# Shaping a minibinder against a Rotaria ADP-ribosyltransferase

The starting design is a helical minibinder of 93 residues, modelled against an NAD(P)(+)--arginine ADP-ribosyltransferase from Rotaria, or possibly one domain of it. Every effect reported here rests on a computed assessment of a predicted complex, so neither structures nor outcomes are measured.

Target sequence: MNRFTEFELVKQQLTPIAGYWAYPLVSLEQALAPLSSKINELDRSIKEVKKHCVCRSEYGLTLDESAALFLYTMEAGESSFYRILNKTLRNEDRSQAIEWFHYLKLFDTALRKLPSKNGCIWRGVSGDLSKYYNENDIITWWSITSCSLSAKESERFLVPGGASTLFMIECVNGKNISGYSIYRNEKEIVLGIGSKFRVISNALKHGKLNVVHLKELESNGTENVSNESSEPNGASVSLNKRVCSK

Starting binder: DKFKKKLVKRIVVLAKILEAFGIDISKLNLSNLDKKSKEELVKIYKSLVDIAKEAYISIISSKKFFKYRESFFKRIFKLILEDSKEIFKEAKK

Computed backbone of the complex, before any changes:
Amino acid sequence: MNRFTEFELVKQQLTPIAGYWAYPLVSLEQALAPLSSKINELDRSIKEVKKHCVCRSEYGLTLDESAALFLYTMEAGESSFYRILNKTLRNEDRSQAIEWFHYLKLFDTALRKLPSKNGCIWRGVSGDLSKYYNENDIITWWSITSCSLSAKESERFLVPGGASTLFMIECVNGKNISGYSIYRNEKEIVLGIGSKFRVISNALKHGKLNVVHLKELESNGTENVSNESSEPNGASVSLNKRVCSK
Amino acid sequence: DKFKKKLVKRIVVLAKILEAFGIDISKLNLSNLDKKSKEELVKIYKSLVDIAKEAYISIISSKKFFKYRESFFKRIFKLILEDSKEIFKEAKK
């Protein structure tokens, strides 16, 4: 399993995480200092990613911002940084995310400097998830979500012959981070924390494969709690059902 | 009107899947689907299904998809074909 297939069903509707925008930008080392007891070899990992980063970003990312993206993409099996982060972001106890706020500020600031992708992106996940994505539901994905520009790229992460869900996502604010990853050929598009979607359809299924069609709802990033619905009916149609996150 | 809305959603998904596999659908006019008649939508959907069938035949006739990647396309094609049977049955009402 890697960040393209990492998934955990969230059983409860969660409170948004948005307070990190009030935090100052600090170095990656300072941002992650509170987490040294939770993440093995964190100091070494930070040094390693900074050796691979180039400050000369065409979009004006600082070294610390580039390193924050690079660190997110690193695969280390069960010890992968993104696994610990995304598990925290899906936790019902939202206070556990507070020690991540400096990192989230760096990460989200980096993402906001990148051009937004408006178009179709794909994510393949093991299992039949269609029953958790009912037509017209409003779904929130609480963790950072890695997607691909092509359905072909998503197939490499699916188990042959196993049950699979292919998400077709019409995004408006996906961010191409392939230039900030060891795995440049994966054509990685990231959706930020608290991305919201309307389920257009979950009806396409045959055998062990199903397709869930999602359309991203307009958002101004995580600082825009976008909790404000310009249409009261939109807010009232939000479901009580648990939504899965990547 | 219910069937039209369903058909528009199917057209969008099918078109996006074909594009994701590099299959040319540019000869079809997919603009303003909500403004088209049921009959027009059925014709567009049928054209997309026919294109998918032609692409499937072409791909399975080629030597370069003898691997597991061809298997994923087969799964998608079977899904498209089975869904089309239900759509065409519903269109006859």

Two binder helices lie across a site built from strands, loops and a helical stretch. On helix 1, K9 forms a salt bridge with target E135, R10 and V13 rest on target L204, and K16, I17 and A20 cover target C120, W122 and M168. On helix 3, F72, R75, I76 and L79 gather around target L209, while E82 meets target H206.

Each candidate carries one or two binder substitutions and is compared with the best design so far.

## Along the two contact helices

I17L, in helix 1, is predicted to be beneficial. Leucine packs against target W122 just as isoleucine does. Nearby, binder A20 gains contact with target A151, although binder R75 loses its hydrogen bond to the backbone of target G162. Leucine branches farther from the backbone and generally suits helices better, which may let this segment settle against the tryptophan. The substitution is kept.

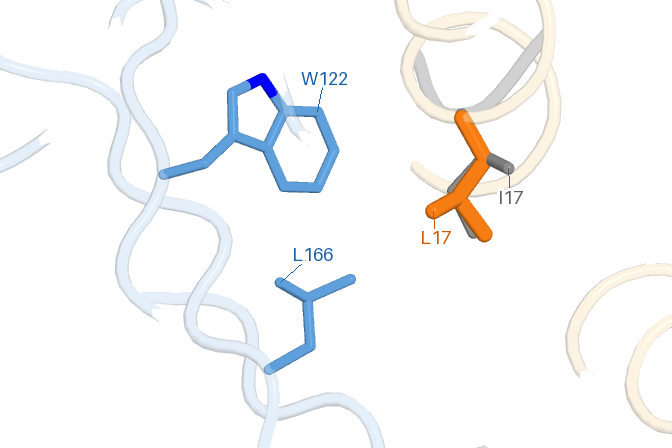
I17L beside target W122 and L166, with the old side chain in gray, the new one in orange and target residues in blue. Each close-up shows one of several predicted models, with close polar atoms joined by dashes; a bond that most other predictions lack is treated as absent in the text.

With F72L+E82H, both in helix 3, the modelled interaction gets stronger. The phenylalanine lies against target E155 and L158, whereas the smaller leucine only grazes target S154 and L158. Histidine takes over the glutamate's contact with target H206, and binder R75 recovers its bond to target G162. Less bulk may help the helix seat itself, but the two effects cannot be separated. Both substitutions are carried forward.

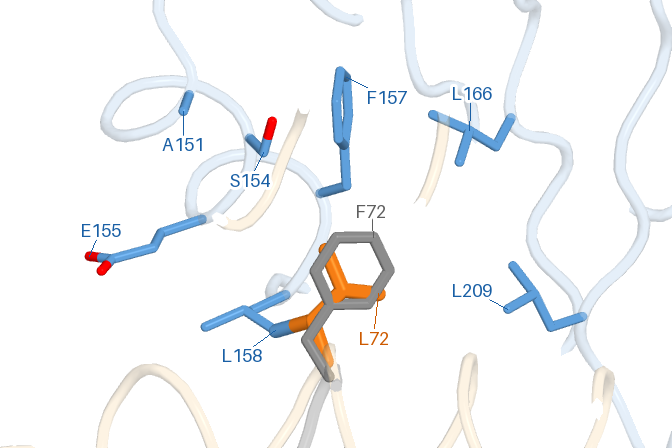
F72L among target residues including S154, E155 and L158.

K9R, in helix 1, is expected to hurt. Arginine preserves the salt bridge to target E135 and the packing on target I200, and adds a hydrogen bond to target N136. Meanwhile, binder K16 trades target W122 for E170, and binder R69 meets target K152, another positive residue. These rearrangements may outweigh the extra bond, and lysine stays.

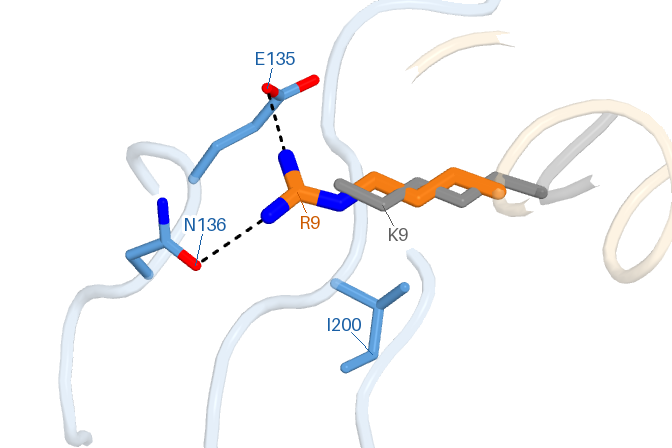
K9R with target E135, N136 and I200.

The helix 1 pair L14I+K16M is predicted to be deleterious. Either side chain at position 14 only brushes target L204. Methionine keeps the lysine's contacts with target C120 and M168 but exchanges W122 for E170, and the binder shifts its pose. An uncharged side chain beside that glutamate may be a poor trade, though this candidate cannot assign the blame. Neither substitution is kept.

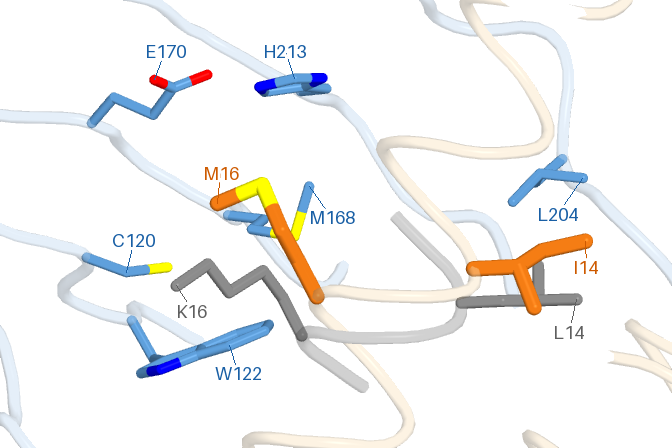
L14I+K16M with target C120, W122, M168, E170, L204 and H213.

## The surface from target A151 to L209

I76Y, in helix 3, makes the modelled interaction much weaker. Isoleucine touches target L209, while tyrosine also reaches target L166 and E155, hydrogen bonding to the latter. Binder R75, however, loses both its bond to target G162 and its packing on target L209. The large ring probably disrupts the fit of its neighbor, so isoleucine remains.

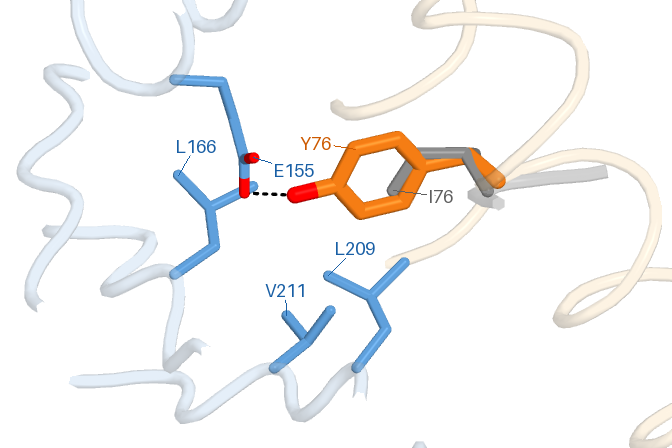
I76Y among target E155, L166, L209 and V211.

R10A+S71L is predicted to be severely damaging. In helix 1, the arginine lies on target L204, and alanine makes no lasting contact. In helix 3, neither serine nor leucine at position 71 holds a steady contact. Losing the long arginine side chain over a hydrophobic residue is a plausible cause, but the leucine may also contribute. The pair is dropped.

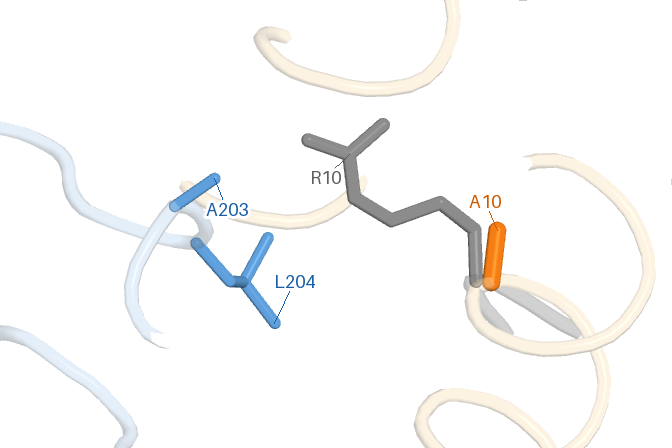
R10A next to target A203 and L204.

F21N+R69K is expected to hurt greatly. Beforehand, F21 in helix 1 lightly touches target A151, and R69 in helix 3 skims target E155. Afterward, the binder has no reliable placement, so there are no new contacts to interpret. Replacing an aromatic ring with a small polar group is the more drastic change and could disturb the binder's own packing, but that is conjecture. Both original residues stay.

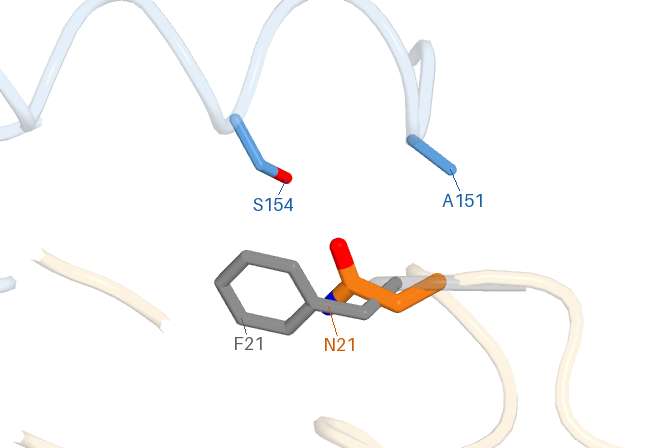
F21N near target A151 and S154, with the variant laid onto the earlier design's pose.

A20S, in helix 1, is predicted to be advantageous. Serine retains the alanine's contact with target W122 and also packs against target S150 and A151. Its backbone hydrogen bonds to S150, and its side chain to the backbone of A151. On helix 3, S71 gains a hydrogen bond to target E155, and L72 settles on target S154. A hydroxyl seems to suit this spot by adding a polar link with little bulk. A20S joins the best design so far.

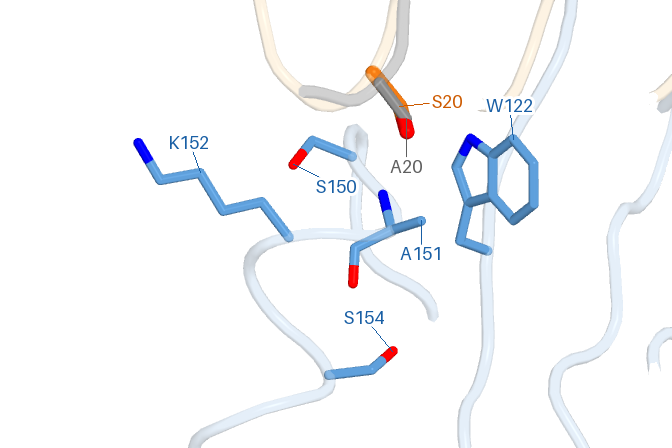
A20S with target W122, S150, A151, K152 and S154.

## The rim near target L204, H206 and P160

K5D+K78E is predicted to be neutral, despite reversing two charges. Position 5 in helix 1 has no stable target contact with either residue, and position 78 in helix 3 only grazes target H206. Binder S20 loses its bond to target A151, and binder L72 gives up its S154 contact and E155 bond while reaching target F157. The charges probably lie too far out to matter much, and the pair is not adopted.

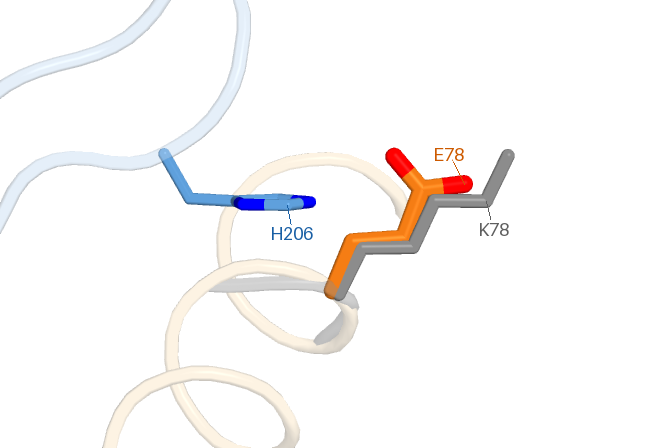
K78E beside target H206.

L14I alone is predicted to be tolerated, without a gain. This helix 1 position remains at the fringe of target L204, although the backbone bond from binder S20 to target S150 disappears. The result points to K16M as the likelier cause of the earlier pair's decline, with the caveat that the binder has since acquired S20. Leucine stays.

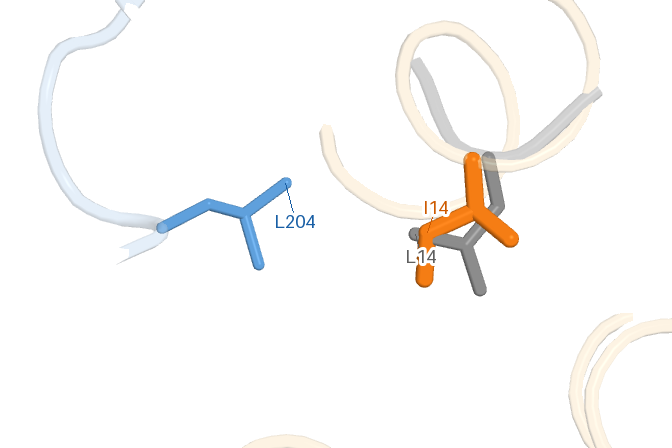
L14I beside target L204.

L14I+E70N leaves the modelled interaction about as strong. Position 14 behaves as before, and the same S20 backbone bond is lost. In helix 3, a slight contact between the glutamate and target E155 gives way to an equally slight one between the asparagine and target P160. Neither substitution is retained.

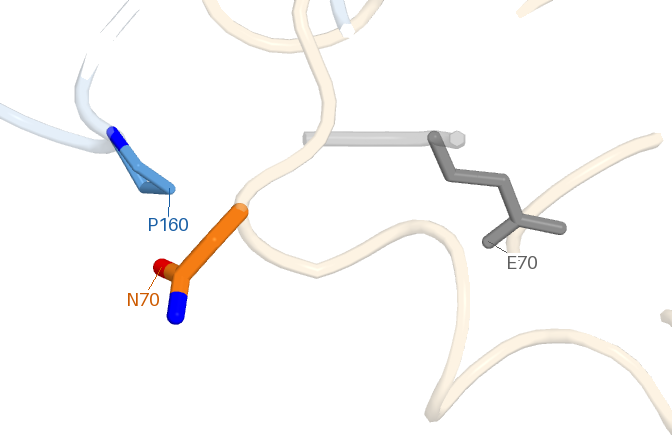
E70N near target P160, with the old binder laid onto the new pose.

By itself, E70N is also expected to make little difference. Here the asparagine has no persistent target contact. Removing a negative charge near target E155 might seem useful, but the glutamate is apparently too peripheral to impose much of a penalty. E70 remains.

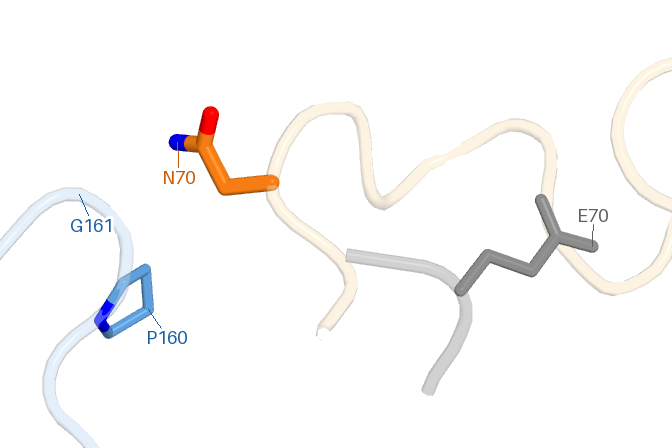
E70N near target P160 and G161, with the old binder laid onto the new pose.

## Helix 3 beside target E155 and H206

Y68R is predicted to be neutral. Where tyrosine only skims target E155, arginine packs against it, though without a salt bridge. Binder S20 loses its backbone bond to target S150, S71 its bond to target E155, and L72 its packing on target S154. Gains and losses may cancel, and the substitution is left out.

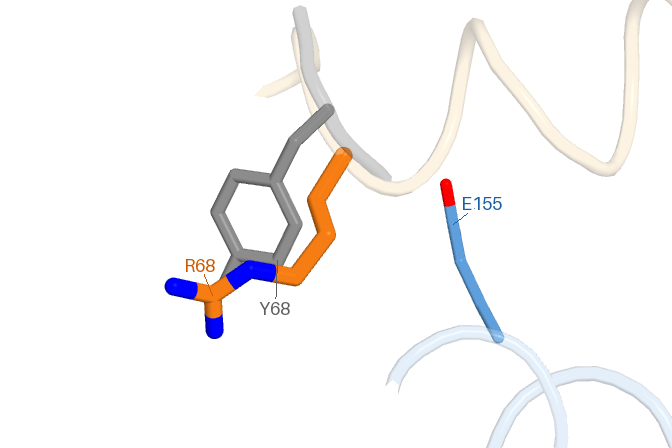
Y68R beside target E155.

With L72R, the modelled interaction gets weaker. Leucine packs on target S154 and E155 and bonds to E155 through its own backbone. Arginine instead bonds to the backbone of E155 and lies against that residue and target R156, while binder S71 loses its E155 bond. Bringing a long, positive side chain up to another arginine may be unfavorable, so leucine stays.

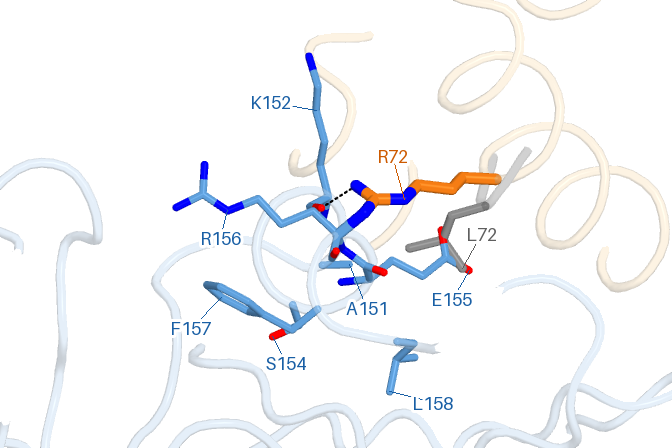
L72R among target residues including S154, E155, R156 and L158.

K78T is expected neither to help nor to hurt. Threonine sits more firmly against target H206 than lysine does, but binder S71 again loses its bond to target E155. As with glutamate here, the side chain seems to matter little, and K78 is retained.

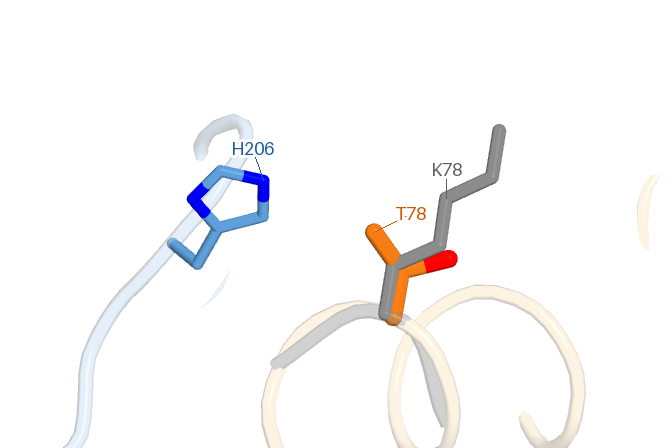
K78T beside target H206.

Y68F is predicted to be tolerated, with no clear benefit. Removing the hydroxyl ends the faint contact with target E155, which suggests that this contact contributes little. Tyrosine stays.

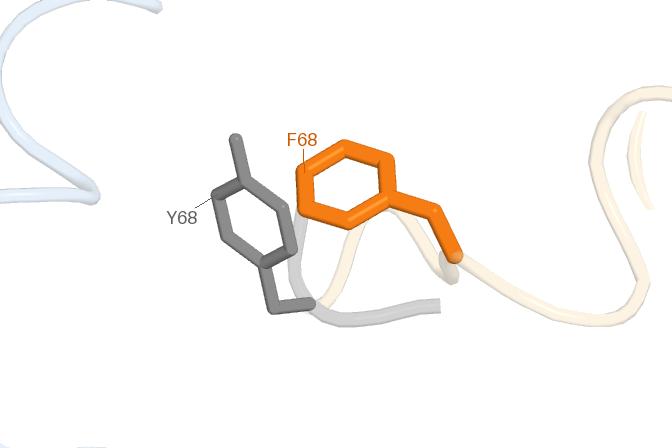
Y68F with the old binder laid onto the new pose and no target residue close enough to be drawn.

## What this target wants

The best design overall carries I17L+A20S+F72L+E82H. Its modelled interaction is far stronger than that of the starting design, and its interface is predicted with confidence.

Final binder: DKFKKKLVKRIVVLAKLLESFGIDISKLNLSNLDKKSKEELVKIYKSLVDIAKEAYISIISSKKFFKYRESLFKRIFKLILHDSKEIFKEAKK

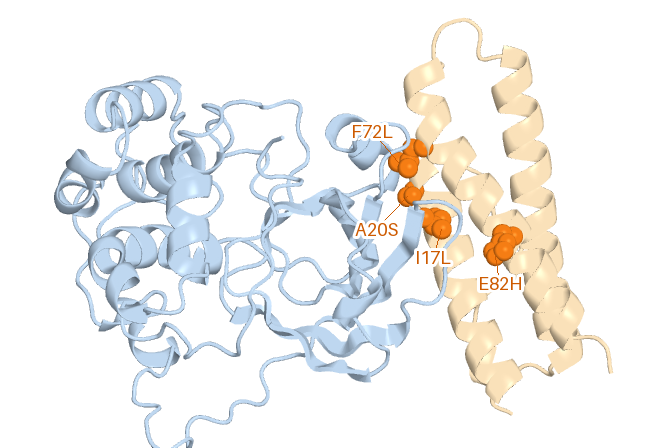
The final complex, with the target in pale blue, the binder in pale orange and the side chains that differ from the start as orange spheres.

On helix 1, the predictions favor leucine at 17 against target W122 and a small hydrogen-bonding serine at 20 beside target S150 and A151. They prefer lysine to arginine at 9, opposite target E135. K16 over target W122, R10 on target L204 and F21 by target A151 look worth preserving, although each is changed only as part of a pair. V13, never varied, supplies hydrophobic packing on target M168, L204 and H213.

On helix 3, the predictions favor moderately sized aliphatic side chains at 72 and 76, with R75 free to reach target G162 and L209. The gain from L72 is seen only together with H82, which lies on target H206. L79, also never varied, spans target L204 to H206 and touches L209.

The substitutions tried at binder positions 5, 14, 68, 70 and 78 offer no predicted gain. The models argue against tyrosine at 76, arginine at 72, and more generally any added contact that comes at the expense of those its neighbors already make.